# Minibinder design against an Equus protein kinase

The target was a non-specific serine/threonine protein kinase from Equus, possibly a single domain of it.

Target sequence: MLPGLADTSAGRQTCLHDYRVLRTLGEGSFGKVKLALHIPTGTEVAIKIISKKEQSASTAKNLLCEVHSLKTLRHPHIVGLLEVISTEDTLFLVTEFVSGGDMHDHLMKHGPLTEEEARDRFRQLVSALQYCHRRGVVHRDLKPENVLLDPAGSLFATLGGAAEGLGAPQKTRWQ

Starting binder: MSEAIKEMIEDLKELLDDEFRFLWERFKSSDDEDSREEFREFFREWIKTVRSYIKIFLYLLYGR

Predicted structure:
């Protein structure tokens, strides 16, 4: 059971007990990623667990605001950010789960893609990032570890860089 | 150069032209220094992303 249930910031109420952690998927730059079950729907999700204790108070507030704005990003080739749960010490980012692993894992298991496959996956990535750029969001940590390939061969850009630290996608305010 | 790389370069040229025009219009609509500085930082990161596209494509194609 994850700690912290009520979060009064921005008027959000969240319920960590709706999720049951199944196992650790790995560790990012500053926290662990867990596979979890969303009990009410029976669906699997990934939960990124970020400690606020290693951040300044102003940095933590800025991170929370930026992460909430990222929750609105929806694209077929972006791992969706489903829920943001903030407690006194910890930030939980609930995302869609992609079972195929990152690009490095996929290529190690299956070898390089054909030229046609590589071009198709690349177009998917660029489409996802253009979507972000048009909304004033840039992915500041684009690398193979932040790109997932599902078993069907679709590519998903993660916003996990945003969730994993200060090198995350940055939203601008220019209007 | 392989055909796949040539096709990727042509795809990128079209996409980057379109995206740059979009970004330039947003920059022209900025009317204070804070907004202009945010755009400059965004644009610097955008350039880094563009450089990474080639590396990622080669990684998909060759596994390295």
């Amino acid at each position: 059971m994850l700690p912290g249930l009520a979060d009064t910031s921005a008027g959000r109420q969240t319920c960590l007990h709706d999720y049951r952690v199944l196992r650790t998927l790995g560790e990012g730059s500053f926290g662990k990623v867990k596979l979890a079950l969303h009990i009410p729907t029976g669906t699997e999700v990934a939960i990124k667990i970020i400690s606020k204790k290693e951040q300044s108070a102003s940095t933590a507030k800025n991170l929370l605001c930026e992460v909430h704005s990222l929750k609105t990003l929806r694209h077929p080739h972006i791992v969706g950010l489903l829920e943001v749960i903030s407690t006194e010490d910890t930030l939980f980012l609930v995302t869609e789960f992609v079972s195929g692993g990152d690009m490095h894992d996929h290529l190690m298991k299956h070898g390089p893609l054909t030229e046609e496959e590589a071009r198709d996956r690349f177009r998917q990535l660029v489409s996802a990032l253009q979507y972000c750029h048009r909304r004033g969001v840039v992915h500041r940590d684009l690398k193979p570890e932040n790109v997932l390939l599902d078993p069907a061969g679709s590519l998903f850009a993660t916003l996990g860089g945003a969730a994993e630290g200060l090198g995350a996608p940055q939203k601008t305010r220019w209007q | 150069m392989s055909e796949a790389i040539k096709e990727m370069i042509e795809d990128l040229k079209e996409l980057l032209d379109d995206e740059f025009r979009f970004l330039w219009e947003r920059f022209k609509s900025s009317d204070d220094e804070d907004s202009r500085e945010e755009f400059r930082e965004f644009f610097r990161e955008w350039i880094k992303t563009v450089r990474s596209y080639i590396k990622i494509f080669l990684y998909l194609l060759y596994g390295r």

All structures and binding effects reported here came from prediction, not measurement.

## Step 1: F57H

Against the starting binder, the F57H variant lost heavily on predicted affinity. Phe57, in the binder's second helix, had rested against the target's Ala118, Arg119 and Phe122. The mutant could not be placed reliably on the target, but a smaller, more polar ring probably suited this largely greasy patch poorly.

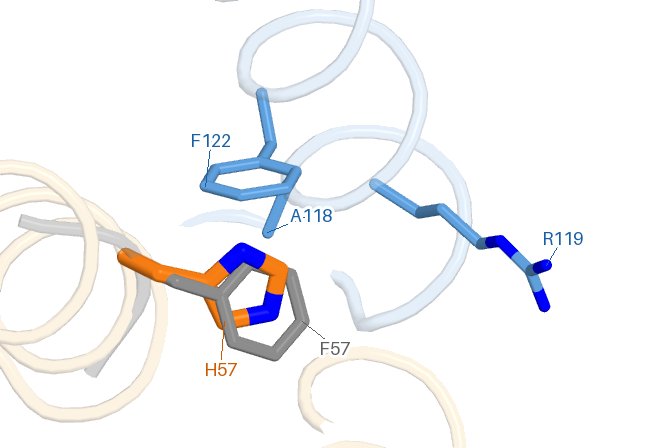
F57H beside target Ala118, Arg119 and Phe122, with the old side chain gray, the new one orange and target residues blue. These views use one predicted model apiece and draw its polar contacts as dashes; the discussion ignores those that don't recur across predictions.

## Step 2: E19N/S35A

The modelled affinity conferred by E19N/S35A trailed far behind that of the parent sequence. Glu19, in the first helix, had leaned on the target's His133 and hydrogen-bonded to it, while Ser35, in the second, had no consistent partner. No dependable binding geometry emerged. The shorter, uncharged asparagine was the likelier culprit, although this step could not separate the mutations.

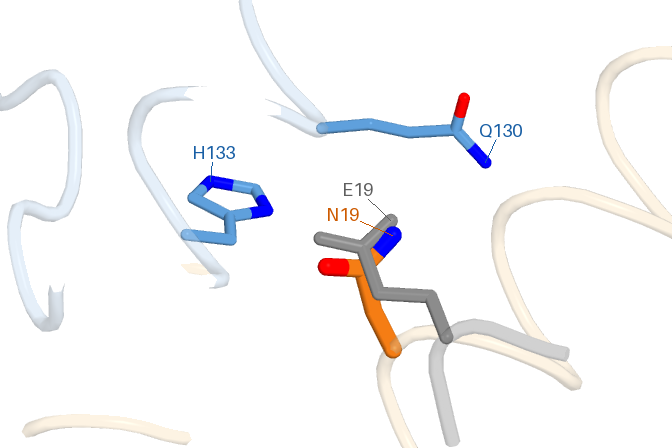
E19N with target Gln130 and His133.

## Step 3: W46A

The predicted effect of W46A on binding was strongly detrimental. Trp46, in the second helix, had lain against the target's His133, and with alanine the binder's placement became uncertain. Removing the indole presumably left a gap beside the histidine and may also have loosened the binder's own helix pair.

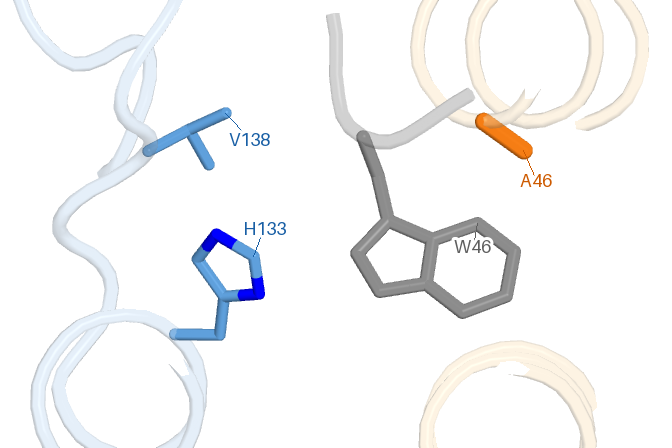
W46A with target His133 and Val138.

## Step 4: L12F/Y53A

Computed binding was tighter with L12F/Y53A, and this variant became the parent sequence. In the first helix, Leu12 had touched the target's Phe122, whereas Phe12 reached Val126 as well. In the second, Tyr53 had covered target Phe122, Val126, Leu129 and Leu142, but Ala53 only grazed that surface.

Binder Ala4 and Ile5 also gained contacts around target Glu115 to Arg119, while binder Asp11 lost its salt bridge to Arg119. The new ring may have taken over space vacated by the tyrosine, but neither mutation was tested alone.

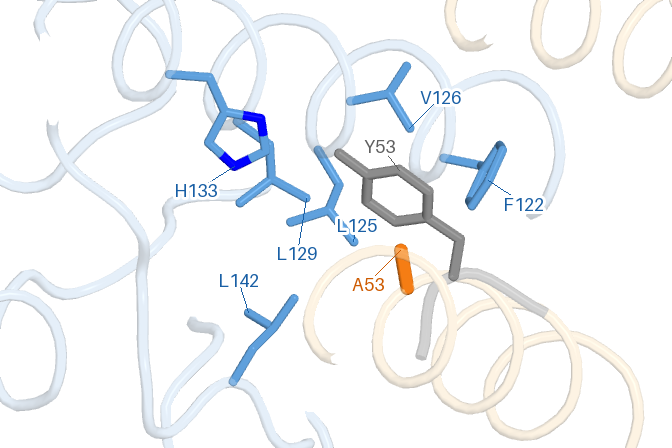
Y53A with target Phe122, Leu125, Val126, Leu129, His133 and Leu142.

## Step 5: L15E

With L15E, predicted binding went down. Leu15, in the first helix, had sat against the target's Val126 and Gln130, and glutamate hardly engaged either. Binder Ala4 also lost its contacts. A carboxylate next to a valine likely paid a price for shedding water and got little in return.

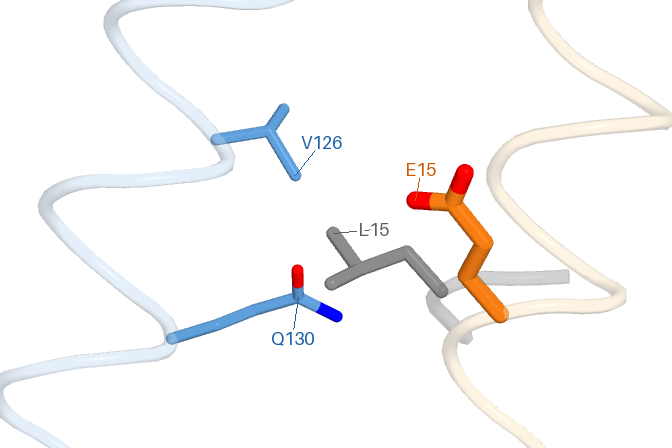
L15E with target Val126 and Gln130.

## Step 6: L60V

Against the parent sequence, the L60V variant roughly tied on predicted affinity and was not kept. Leu60, near the end of the second helix, touched the target's Met103 and Leu113 and shared a backbone hydrogen bond with the latter. Valine preserved all this and added Leu107 and Ala118, but binder Ile56 and Tyr59 slipped off Met103. The gains and losses may have cancelled.

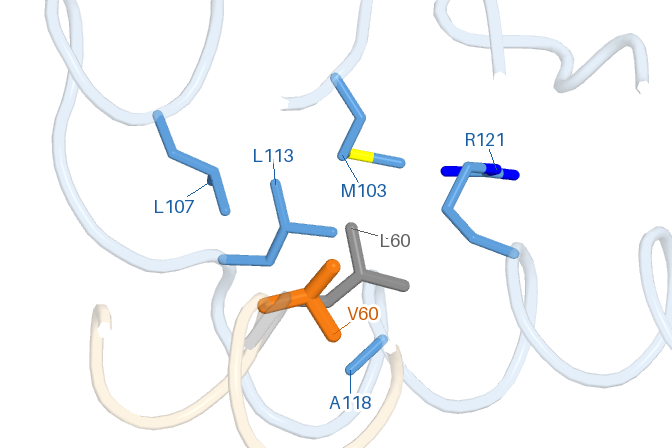
L60V with target Met103, Leu107, Leu113 and Ala118.

## Step 7: F22V

The computed affinity conferred by F22V trailed that of the parent sequence. Phe22, in the first helix, had lain against the target's Arg134, while valine found no lasting contact. An aromatic face can pair well with arginine, and valine was probably too short to substitute.

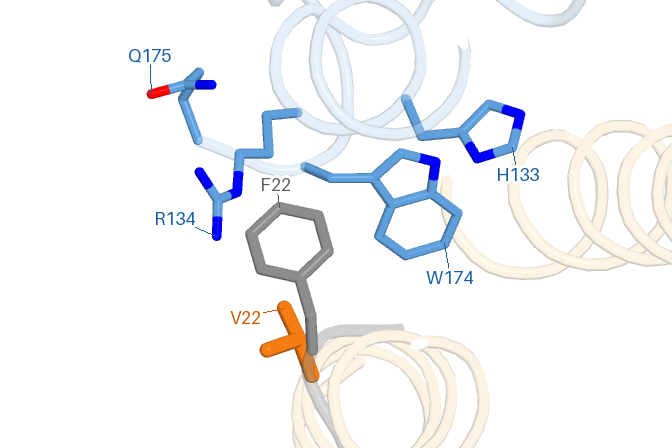
F22V with target His133, Arg134 and Trp174.

## Step 8: L60M

The modelled effect of L60M on binding was favorable, and the mutation was carried forward. Methionine retained leucine's contacts with the target's Met103 and Leu113, including the backbone hydrogen bond, and extended to Ala118, Arg121 and Phe122. Valine had also touched Ala118 without benefit, so the longer, flexible reach toward Arg121 and Phe122 seemed the better explanation. The gain came despite binder Glu19 losing a salt bridge to target Arg134.

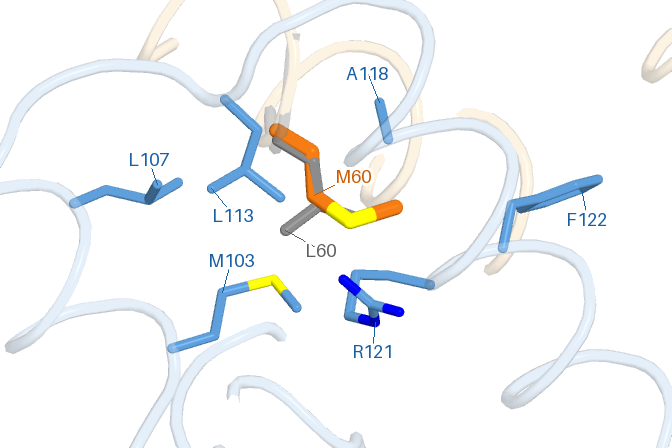
L60M with target Met103, Leu113, Ala118, Arg121 and Phe122.

## Step 9: I56W

Computed binding was far weaker with I56W. Ile56, in the second helix, nestled among the target's Met103, Leu125, Leu142, Lys143 and Pro144. Tryptophan traded Leu142 for Val147, while binder Phe12 left target Val126, Glu19 lost its hydrogen bond to His133, and Phe39 left Trp174. Such scattered losses suggested that the bulky ring had nudged the whole binder out of position.

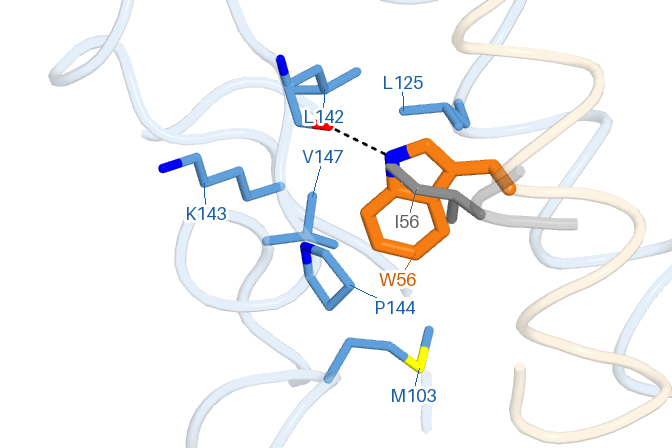
I56W with target Met103, Leu125, Leu142, Lys143, Pro144 and Val147.

## Step 10: L23F

With L23F, predicted binding moved neither clearly up nor down, so leucine stayed. Leu23, in the first helix, touched the target's Trp174, and phenylalanine added His133. Binder Ala53 and Tyr59 also picked up target Phe122 and Met103, respectively. Either hydrophobic side chain apparently served, and the extra contacts brought no evident reward.

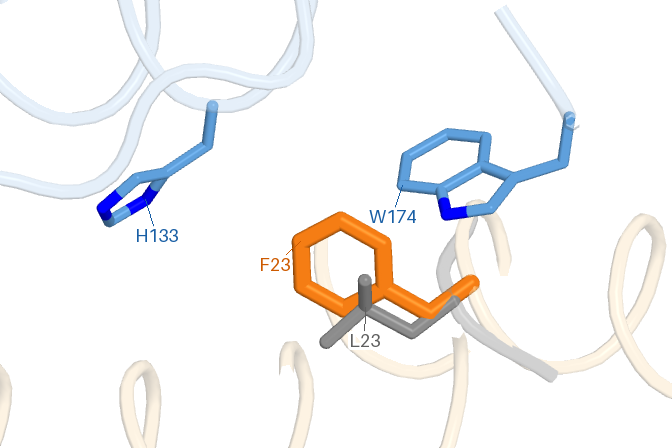
L23F with target His133 and Trp174.

## Step 11: E19A

Against the parent sequence, the E19A variant lost by a wide margin on predicted affinity. Glu19 had lain along the target's Gln130 and His133, hydrogen-bonding to the histidine, and alanine held on to neither. A new salt bridge from binder Asp18 to target Arg134 did not compensate. This single mutation supported the suspicion from step 2 that glutamate's reach and carboxylate mattered here.

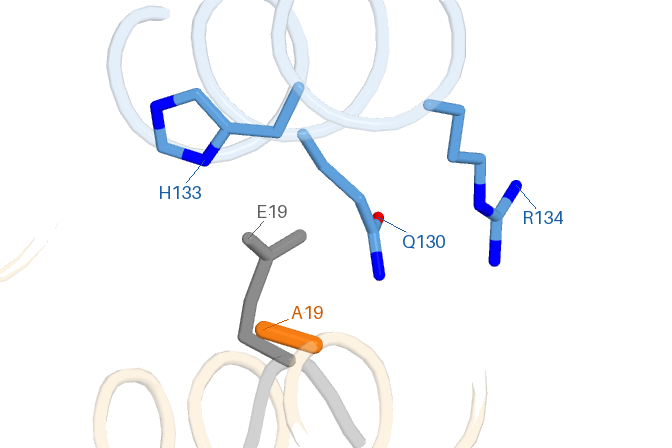
E19A with target Gln130, His133 and Arg134.

## Step 12: L61Y

The expected affinity conferred by L61Y fell short of the parent sequence's. At the end of the second helix, both side chains touched the target's Glu115 and Ala118, so the local contacts did not explain the drop. However, binder Ala4 lost target Glu115 and Glu116, and binder Glu7 lost its salt bridge to Arg119. The larger ring may have displaced the start of the first helix.

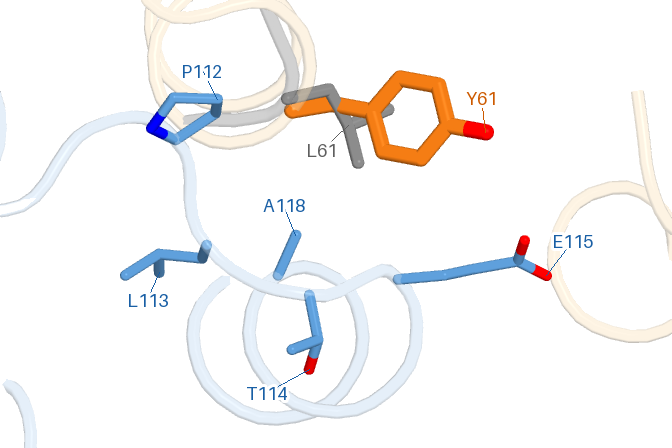
L61Y with target Leu113, Glu115 and Ala118.

## Step 13: L15V

The predicted effect of L15V on binding was favorable, giving a new parent sequence. Valine kept leucine's contact with the target's Val126 but gave up Gln130. Binder Ala53 gained target Phe122 and Tyr59 gained Met103, though the same pairs had appeared in step 10 without benefit. The contacts thus left the gain unexplained. Given glutamate's result, a compact, nonpolar side chain may simply have fitted best.

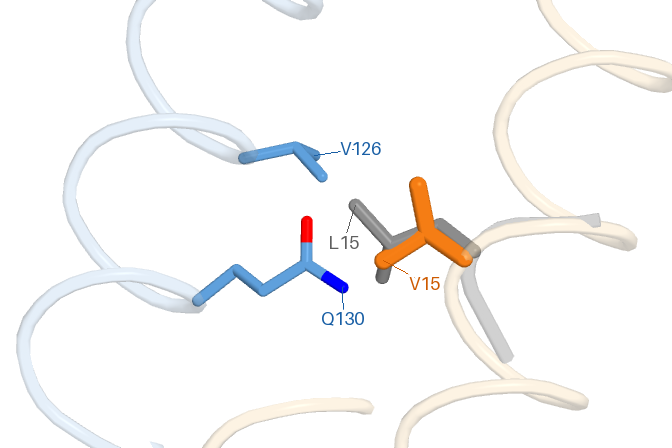
L15V with target Val126 and Gln130.

## Step 14: E45G

Computed binding was essentially unaltered with E45G, which was not adopted. Glu45, in the second helix, rested on the target's Val138 and Arg140, and glycine scarcely brushed them. Since even removing the side chain made little difference, those contacts probably contributed little.

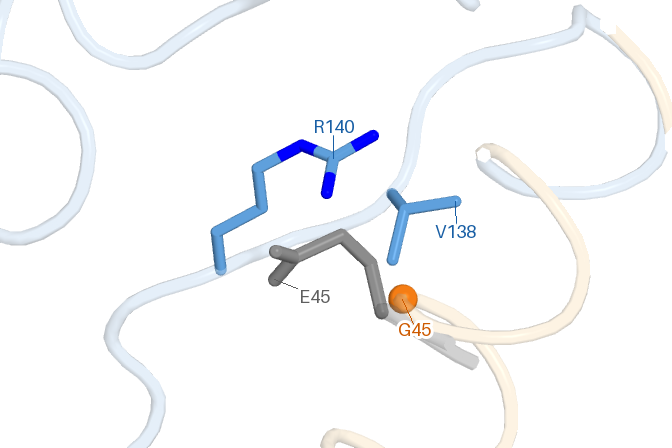
E45G with target Val138 and Arg140.

## Step 15: T49Y

With T49Y, predicted binding stayed about level, and threonine was retained. Thr49, in the second helix, touched the target's Leu129 and hydrogen-bonded to the backbone of His139. Tyrosine kept Leu129 and added His133 and Leu142 but lost that bond. The broader contact plausibly just repaid the loss.

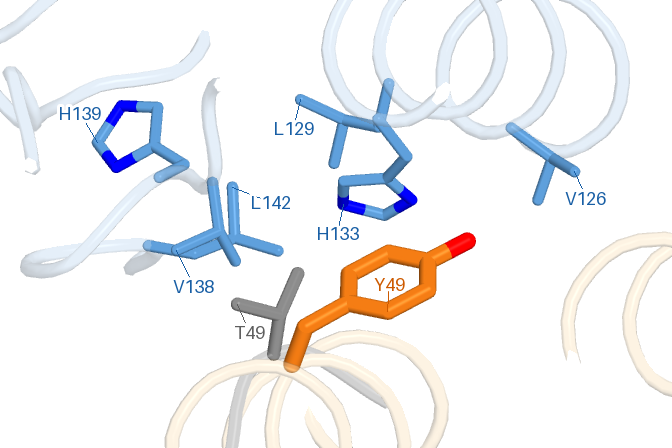
T49Y with target Leu129, His133, His139 and Leu142.

## Step 16: M60E

Against the parent sequence, the M60E variant lost on predicted affinity. Glutamate kept the target's Met103 and Leu113, along with the backbone hydrogen bond, but let go of Ala118, Arg121 and Phe122. Binder Ile56 and Tyr59 also left Met103. No salt bridge to Arg121 appeared, so the charge probably sat uncompensated in a mostly hydrophobic pocket.

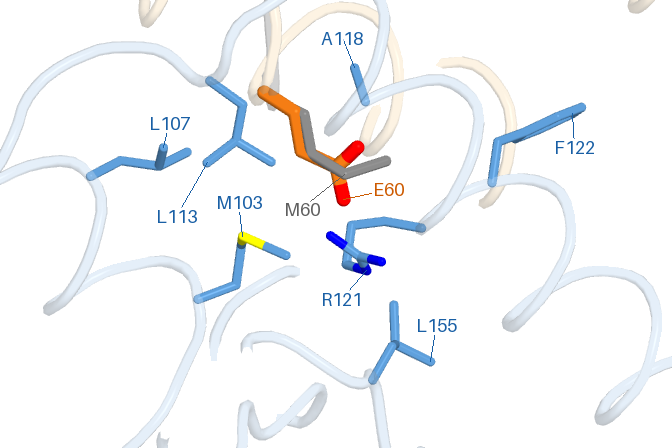
M60E with target Met103, Leu113, Ala118, Arg121 and Phe122.

## What this target wants from a binder

The best design came from step 13 and carried L12F/L15V/Y53A/L60M. It had a confidently modelled interface and was predicted to bind far better than the starting binder.

Final binder: MSEAIKEMIEDFKEVLDDEFRFLWERFKSSDDEDSREEFREFFREWIKTVRSAIKIFLYMLYGR

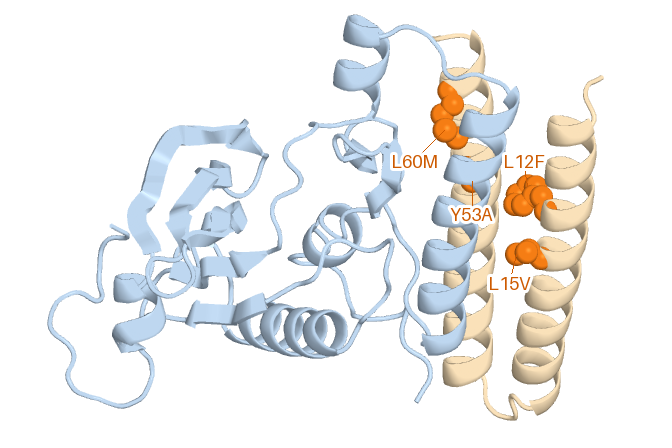
The whole final complex, with the target pale blue, the binder pale orange and side chains that differ from the start as orange spheres.

The predictions favored well-fitted hydrophobic side chains along the target surface formed by Met103, Leu113, Ala118, Phe122 and Val126. On the binder's second helix, that meant Ile56, an aromatic Phe57, a long, flexible Met60 and Leu61. On the first, it meant a compact Val15 and, at least in combination with Ala53, Phe12.

Around the target's His133 and Arg134, they favored the binder's hydrogen-bonding Glu19 and the aromatic rings of Phe22 and Trp46. Binder positions 23, 45 and 49 tolerated the substitutions tried. Binder Phe42, Tyr59 and the salt bridges from Glu7 and Asp11 also lined the final interface, but their importance went untested.

The predictions argued against negative charge at binder positions 15 and 60, histidine at 57, bulky rings at 56 and 61, and shortened side chains at 19, 22 and 46.